The starting design was a 65-residue helical minibinder that had no reliably predicted position on its target, the small subunit of bacterial acetolactate synthase.

Starting design: SDEEQALLKQARQIHEDMLNAKTEEERQRLIKEAKKLMKEIAKYDSEMAEFLYAFAKYILKQLQQ

Target: MEKADKKEYVLSLLVNNKPDVLARIAGTLGGKGYNIDSLCVDITMNPKVSKIILTTRTSKIMIGRIINALNKLLDVIRVENLSEVESIKREMILIRMNLMKETKPDLMKAIDILNCKILTFNTDHCVLQFTGSREDIDKVLSTLQPLGIDDIARTGAAALERKY

Backbone model:
């Protein structure tokens, strides 16, 4: 008996901008036991239509079932599996660092190497900004963790199909 | 020290001005200010001064991009 391999899938949903559409999507997936790892939602250039970039870690079989369930919802116009096409993905993260005397030199080296932007700086804290792939963000967090992370805020990935 | 705290305030002000700069003339003024600040910081030999120098260098790098 083979175990199903799980990987990250990125879905793009085009939906009508209705009061309850996001709740219906979350309720449908939650009721079926599907996990949502990240969610990035905003309107398109048409304010009546929103785009949802949803990520989940699951098997190839289960992603097909998730897509089918989402396509059956009334206000869901279209579901695209961006993991099956070439796509551009980016996430932004804000990181507040505790500024400690013994780690300050290493922090500045890390900021330079990681190419983070400094948004605020005071005696006790600084806030950094980084934009990149999830893999790059994971590396940034791994590097900064021993230097004293106070708090983070992640947007979740935004994504578009790359069209030549 | 009071001198180093004054340098920190200058660095923070230059950083804030960089974030709000709208014109190339503003950016060039800030480059000059950042370079001047780095020279003043270099007169000190402390952990705070080393940190401030790295911060001012970061500001200059951002302005020159």
């Amino acid at each position: 008996m083979e175990k199903a391999d799980k990987k990250e899938y990125v879905l793009s949903l085009l939906v009508n901008n209705k009061p309850d559409v996001l709740a219906r999507i979350a309720g449908t997936l939650g009721g079926k036991g599907y996990n949502i790892d990240s969610l990035c939602v905003d309107i398109t250039m048409n304010p009546k239509v929103s785009k949802i970039i949803l990520t989940t870690r699951t098997s190839k079989i289960m992603i097909g079932r998730i897509i089918n369930a989402l396509n059956k919802l009334l206000d869901v116009i279209r579901v695209e599996n961006l993991s099956e096409v070439e796509s551009i993905k980016r996430e932004m993260i804000l990181i507040r660092m505790n500024l400690m005397k013994e780690t300050k030199p290493d922090l500045m080296k890390a900021i330079d190497i990681l190419n983070c932007k400094i948004l605020t700086f005071n005696t006790d804290h600084c806030v950094l900004q980084f934009t990149g792939s999830r893999e790059d963000i994971d590396k940034v967090l791994s590097t900064l963790q021993p230097l004293g992370i106070d708090d983070i805020a992640r947007t979740g990935a935004a994504a578009l199909e790359r069209k030549y | 020290s009071d001198e180093e705290q004054a340098l920190l305030k200058q660095a923070r002000q230059i950083h804030e001005d960089m974030l709000n700069a709208k014109t190339e003339e503003e950016r060039q003024r800030l480059i000059k200010e950042a370079k001047k600040l780095m020279k003043e910081i270099a007169k000190y030999d402390s952990e705070m001064a080393e940190f401030l120098y790295a911060f001012a260098k970061y500001i200059l790098k951002q302005l020159q991009q």

All structures and changes in binding described here were computed by a model that judged predicted interfaces, and none was measured. Each step altered the parent sequence, meaning the best design up to that point, and was compared with it. Residues numbered 65 or below belong to the binder, and all higher numbers to the target.

## Step 1: position 12

The first replacement, p.Arg12Gln, lay in helix 1, where the arginine had no contacts that could be assigned with confidence. The variant ranked higher and became the parent sequence. Gln12 formed a hydrogen bond to the backbone of target Phe121. A shorter, neutral amide probably suited this strand better than a long, charged side chain.

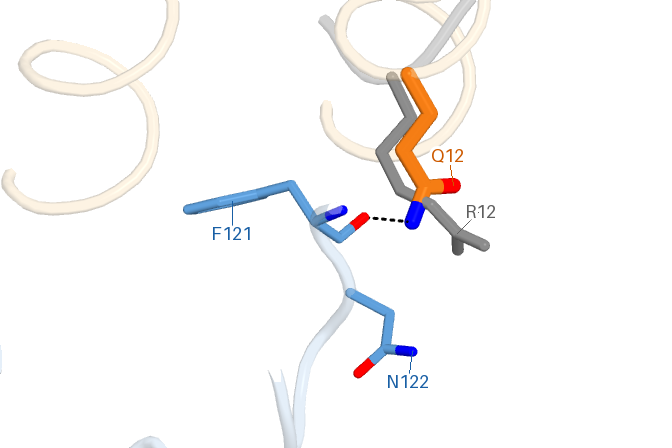
The p.Arg12Gln replacement near target Phe121 and Asn122, with the old side chain gray, the new one orange and target residues blue. Throughout, dashed lines are the polar contacts of just the one model drawn; a bond that most other predictions lack is treated as absent in the text.

## Step 2: positions 47 and 54

In helix 3, p.Glu47Asp/p.Ala54Tyr changed a glutamate salt-bridged to target Lys101 and an alanine resting against Met108. The modelled interface deteriorated. Asp47 kept the salt bridge and Tyr54 reached both Met108 and Lys109, but binder Gln62 lost its hydrogen bond to Lys117. The bulky ring may have shifted the helix, although neither replacement was tried alone.

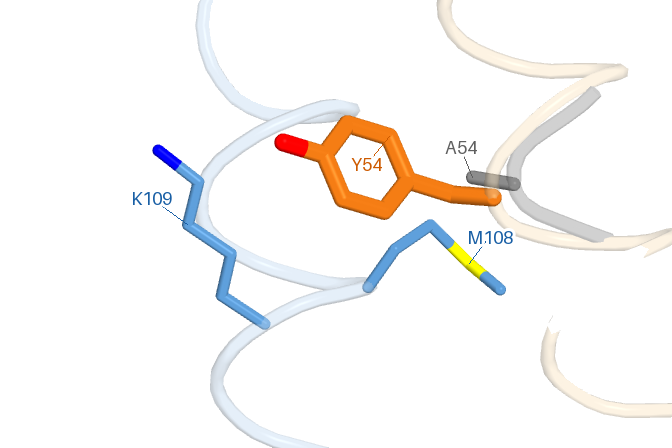
The p.Ala54Tyr replacement with target Met108 and Lys109.

## Step 3: positions 11, 48 and 55

Next came p.Ala11Val/p.Met48Gly/p.Phe55Leu. Ala11 had no stable target contact, Met48 grazed Thr123, and Phe55 lay against Ile118 and Phe121. This combination was superior by the score, and all three replacements were carried forward.

Val11 now met Phe121, Leu55 touched Met108 and Phe121, and Gly48 had no lasting partner. Binder Gln12 and His15 also closed against Phe121, while Phe51 left it. Helix 1 seemed to fit better around the target's ring, but no single replacement could be credited.

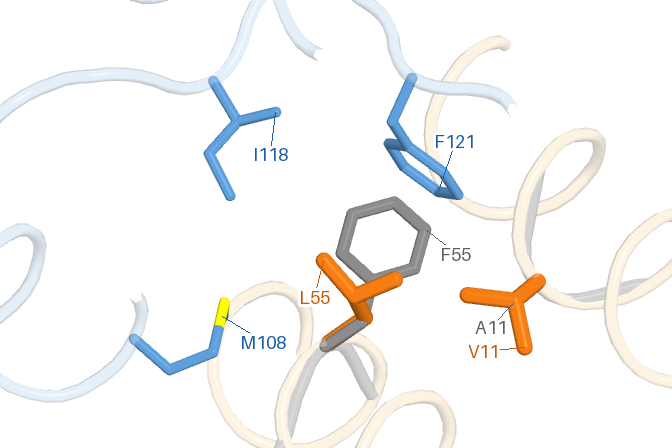
The p.Phe55Leu and p.Ala11Val replacements with target Met108, Ile118 and Phe121.

## Step 4: positions 5, 51 and 54

Before p.Gln5Leu/p.Phe51Glu/p.Ala54Met, Gln5 brushed target Thr123, Phe51 covered Leu99, Lys104 and Met108, and Ala54 touched Met108. The variant ranked far lower. Glu51 gained a salt bridge to Lys104 but gave up Leu99 and Met108. Met54 stayed against Met108, and Leu5 found no steady partner. Binder Glu47 also parted from Lys101, and Tyr58 from Ile111. Placing a charge on a largely nonpolar patch was a plausible contributor.

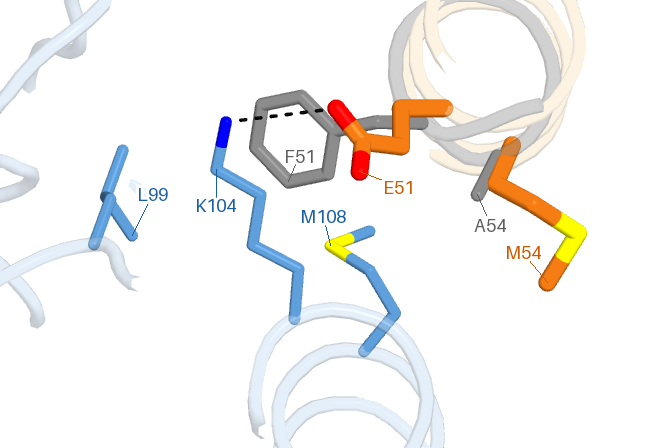
The p.Phe51Glu and p.Ala54Met replacements with target Leu99, Lys104 and Met108.

## Step 5: position 51

The single replacement p.Phe51Met exchanged the ring lying against target Leu99, Lys104 and Met108 for a flexible, nonpolar chain. By the model, this design was less likely to bind. Met51 kept the same partners, so the contacts alone did not explain the decline. A broad, rigid ring may simply have filled the space better.

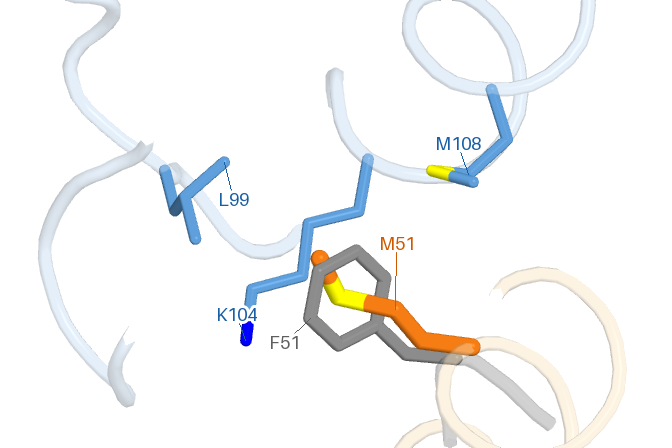
The p.Phe51Met replacement with target Leu99, Lys104 and Met108.

## Step 6: position 62

Near the end of helix 3, p.Gln62Tyr replaced a residue hydrogen-bonded to target Lys117. The ranking was essentially unchanged, and the parent sequence stayed. Tyr62 leaned against the same lysine without the bond, suggesting that the bond mattered little or that the ring made up for it.

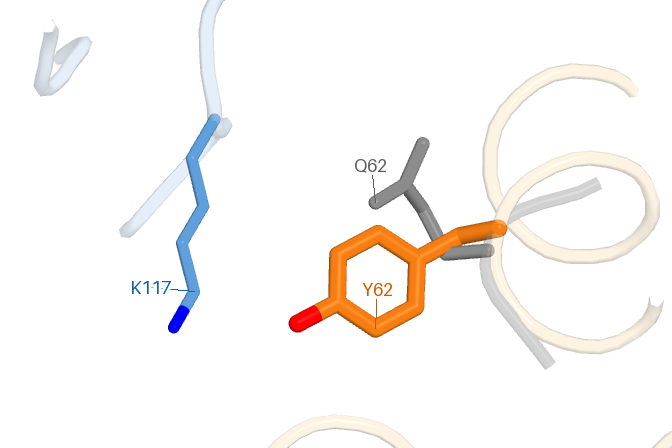
The p.Gln62Tyr replacement with target Lys117.

## Step 7: positions 11, 51 and 54

With p.Val11Leu/p.Phe51Leu/p.Ala54Glu, the residues changed were Val11 on target Phe121, Phe51 on Leu99, Lys104 and Met108, and Ala54 on Met108. The result was inferior by the score. Leu11 and Glu54 kept their partners, but Leu51 no longer reached Leu99. Binder Ile59 gained Phe121, while Gln62 lost its bond to Lys117. Both the smaller residue at 51 and an acid beside Met108 could have contributed.

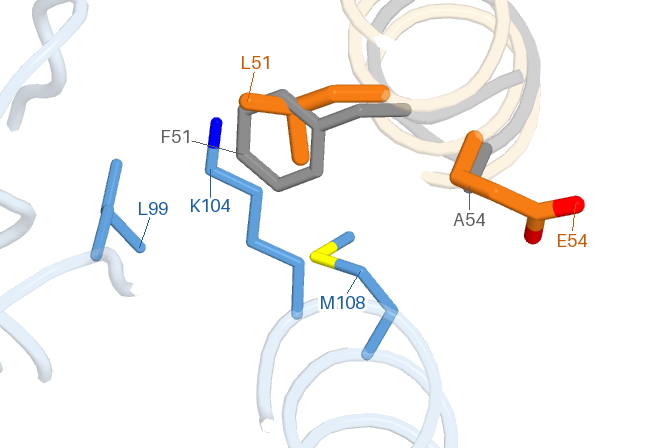
The p.Phe51Leu and p.Ala54Glu replacements with target Leu99, Lys104 and Met108.

## Step 8: positions 55 and 58

The pair p.Leu55Tyr/p.Tyr58Val moved a tyrosine along helix 3. Leu55 had touched target Met108 and Phe121. Tyr58 had lain against Ile111, Lys117 and Ile118, with a hydrogen bond to the Ile118 backbone. The modelled interface deteriorated sharply, and the binder could no longer be placed reliably. Valine could not supply that bond, and Tyr55 may have crowded its neighbors.

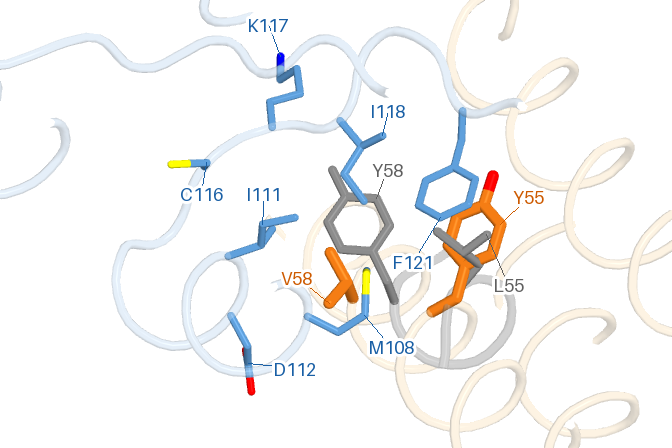
The p.Tyr58Val and p.Leu55Tyr replacements with target residues including Met108, Ile111, Ile118 and Phe121.

## Step 9: position 58

The replacement p.Tyr58Phe removed only the hydroxyl from the residue that touched target Ile111 and Lys117 and bonded to the Ile118 backbone. It was expected to hurt binding severely, and no dependable arrangement emerged. Because the ring remained, the hydroxyl's hydrogen bond was the likely missing anchor. A chemically conservative change can still remove a key interaction.

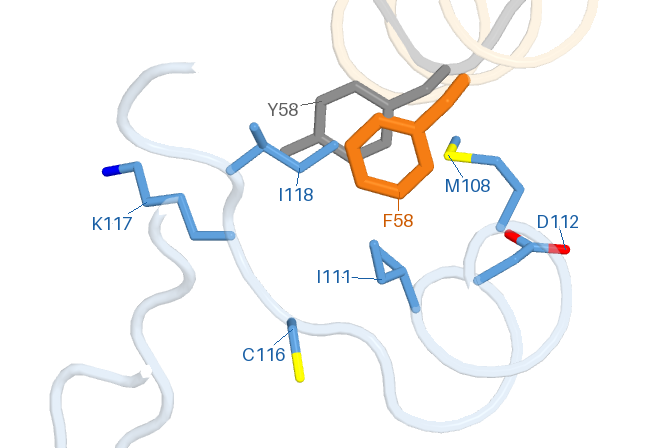
The p.Tyr58Phe replacement with target residues including Ile111, Lys117 and Ile118.

## Step 10: positions 15, 55 and 62

In p.His15Phe/p.Leu55Glu/p.Gln62Thr, the outgoing His15 had bonded to the backbone of target Ile118 and touched Ile118, Leu119 and Phe121. Leu55 had met Met108 and Phe121, and Gln62 had bonded to Lys117. The design ranked much lower, and its position became uncertain. Phe15 had no polar group for the backbone, and Glu55 brought charge into a nonpolar spot, so either could have been responsible.

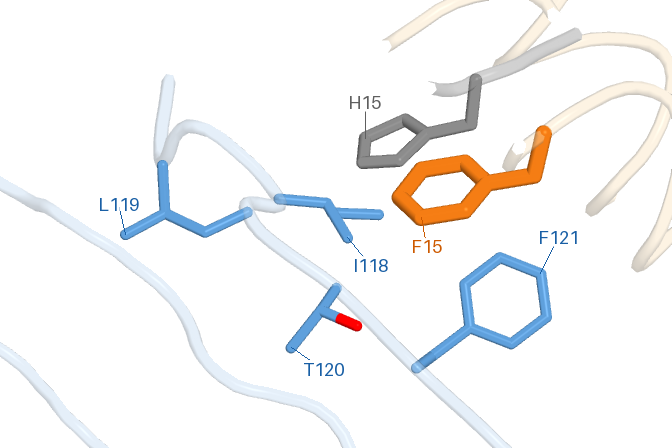
The p.His15Phe replacement with target Ile118, Leu119, Thr120 and Phe121.

## Step 11: positions 12 and 51

The replacements p.Gln12Tyr/p.Phe51Ser involved both helices. Gln12 had touched target Phe121 and bonded to its backbone, while Phe51 had covered Leu99, Lys104 and Met108. By the model, the variant was far less likely to bind, and it had no trustworthy placement. Serine was probably too small and polar for that patch, though the change at 12 confounded the comparison.

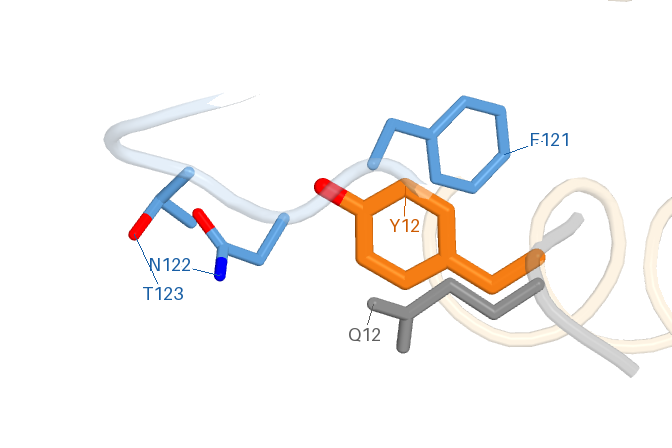
The p.Gln12Tyr replacement with target Phe121, Asn122 and Thr123.

## Step 12: positions 8, 47 and 51

This step combined p.Leu8His/p.Glu47Ala/p.Phe51Tyr. Leu8 had rested on target Phe121, Glu47 on Lys101, and Phe51 on Leu99, Lys104 and Met108. The variant was markedly inferior by the score. His8 extended its reach to Asn122 and Thr123, but Ala47 had no steady contact and Tyr51 lost Leu99. The losses along helix 3 may have outweighed any gain on helix 1.

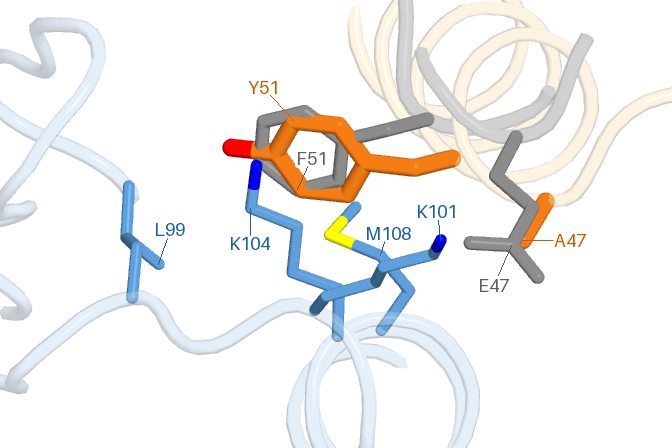
The p.Phe51Tyr and p.Glu47Ala replacements with target Leu99, Lys101, Lys104 and Met108.

## Step 13: positions 8 and 12

Both residues changed in p.Leu8Phe/p.Gln12Tyr had touched target Phe121, and Gln12 had also bonded to its backbone. The design ranked about level with the parent sequence, which was retained. Phe8 reached Phe121, Asn122 and Thr123. Tyr12 touched Phe121 without the bond, and binder Val11 lost that contact. Added aromatic surface perhaps offset these losses. The tolerance of Tyr12 here pointed toward Ser51 as the larger problem in step 11.

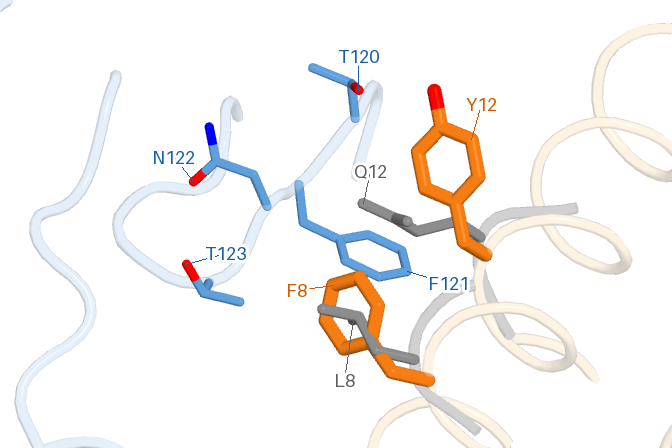
The p.Leu8Phe and p.Gln12Tyr replacements with target Thr120, Phe121, Asn122 and Thr123.

## Step 14: positions 15 and 54

The pair p.His15Met/p.Ala54Glu replaced the histidine that bonded to the target Ile118 backbone and touched Leu119 and Phe121, along with the alanine against Met108. The modelled interface deteriorated greatly. Met15 kept only Phe121, and Glu54 scarcely reached Met108.

Helix 1 appeared to slip: binder Glu16 and Leu19 met Phe121 in place of Leu8 and Val11, and Gln12 lost its backbone bond. Losing the polar anchor at 15 was a likely cause, although Glu54 may have shared in it.

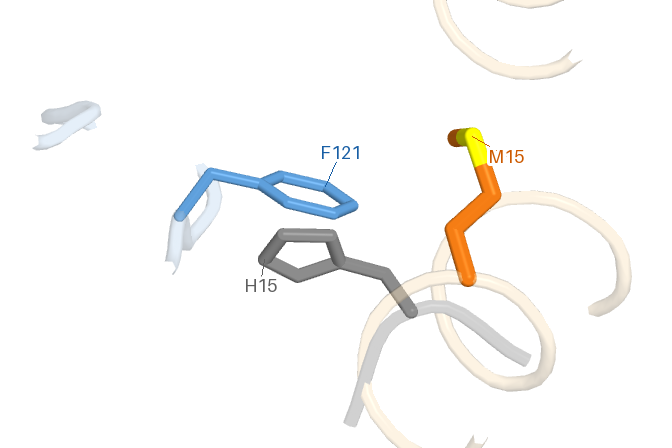
The p.His15Met replacement with target Phe121, the old binder being overlaid on the new pose.

## Step 15: position 15

With p.His15Asn, a small amide replaced the ring that bonded to the target Ile118 backbone and touched Ile118, Leu119 and Phe121. The replacement was expected to help binding and entered the parent sequence. Asn15 kept the backbone bond and the Phe121 contact. Binder Leu19 now reached Lys117 and Leu119, although Gln62 lost its bond to Lys117. Unlike phenylalanine or methionine, asparagine preserved the polar link, and its smaller size probably let the helix settle closer.

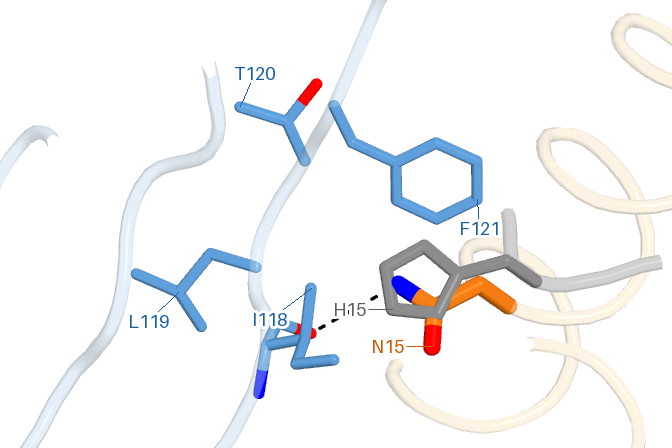
The p.His15Asn replacement with target Ile118, Leu119, Thr120 and Phe121.

## Step 16: positions 11 and 19

In helix 1, p.Val11Trp/p.Leu19Ile altered Val11, against target Phe121, and Leu19, against Lys117 and Leu119. The variant ranked far lower, and the model could not place it with confidence. Tryptophan may have been too large for the space beside Phe121, or isoleucine the wrong shape for the strand.

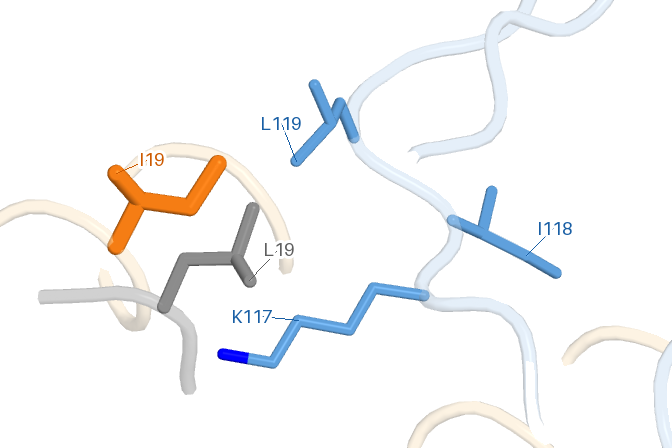
The p.Leu19Ile replacement with target Lys117, Ile118 and Leu119.

## Step 17: positions 48 and 55

The pair p.Gly48Val/p.Leu55Ile changed a glycine with no stable target contact and a leucine touching Met108 and Phe121. By the model, this design was more likely to bind, and it became the parent sequence.

Val48 still had no steady partner, and Ile55 kept the same ones. Elsewhere on the binder, Glu47 gained Lys104, Phe51 traded Met108 for Phe121, and Asn15 left Phe121. Removing glycine may have steadied the helix, or isoleucine may have adjusted its seating; the two effects were not separated.

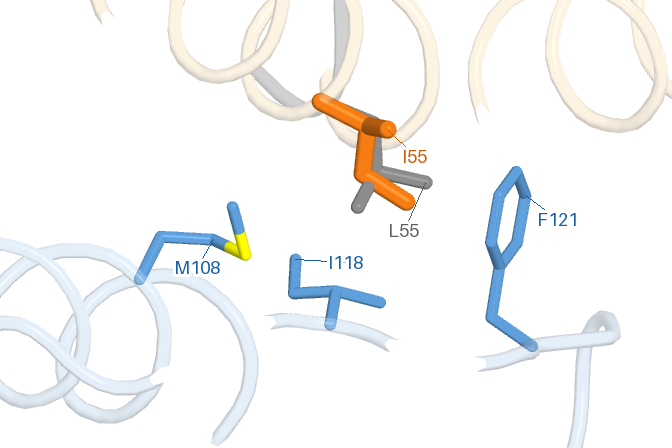
The p.Leu55Ile replacement with target Met108, Ile118 and Phe121.

## Step 18: position 47

The replacement p.Glu47Gln neutralized a residue that touched target Lys101 and Lys104 and formed a salt bridge with the latter. It was inferior by the score. Gln47 kept only Lys101. Since the two side chains were similar in size, the lost negative charge was the likely reason.

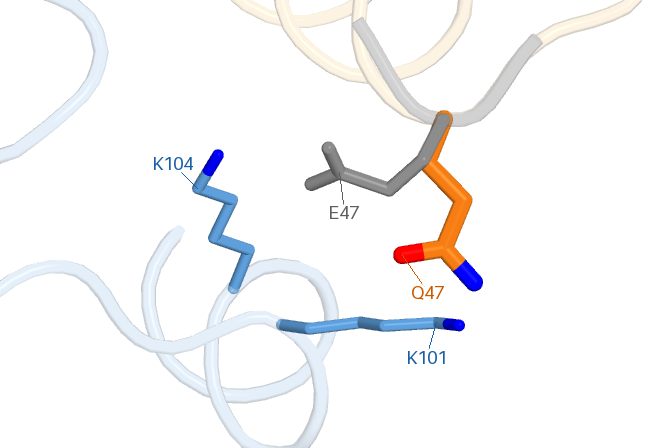
The p.Glu47Gln replacement with target Lys101 and Lys104.

## The best design and the target's preferences

The design from step 17 was the best overall. It ranked far higher than the start, had a confidently predicted interface, and differed by p.Ala11Val/p.Arg12Gln/p.His15Asn/p.Met48Val/p.Phe55Ile.

Final design: SDEEQALLKQVQQINEDMLNAKTEEERQRLIKEAKKLMKEIAKYDSEVAEFLYAIAKYILKQLQQ

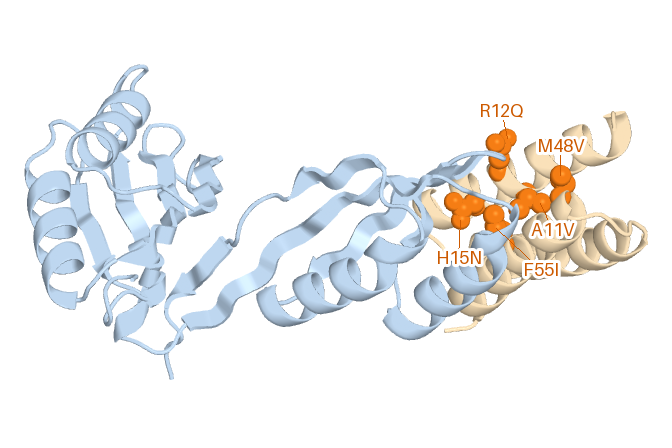
The final complex, with the target pale blue, the binder pale orange and side chains that differ from the start as orange spheres.

The predictions favored polar side chains that met the backbone of the target's strands. Binder Tyr58 and Asn15 both bonded to Ile118, and Gln12 to Phe121. The tyrosine hydroxyl had the clearest support, asparagine outranked histidine at 15, and the bond from 12 could be given up when aromatic residues occupied both 8 and 12.

Around these bonds, the model favored closely fitting nonpolar groups. Binder Leu8, Val11, Phe51 and Ile55 surrounded target Phe121, with Phe51 also covering Leu99 and Lys104. Ala54 and Ile55 met Met108, and Leu19 lay against Lys117 and Leu119. At the edges, an acid at 47 suited Lys104, and binder Lys61 paired with Asp112, although that pair was never varied.

The predictions argued against removing the hydroxyl at 58, the charge at 47 or the phenylalanine at 51. On weaker evidence from combined replacements, they also disfavored nonpolar residues at 15, extra bulk at 11 or 54, and acids or tyrosine in the nonpolar cluster at 51, 54 and 55.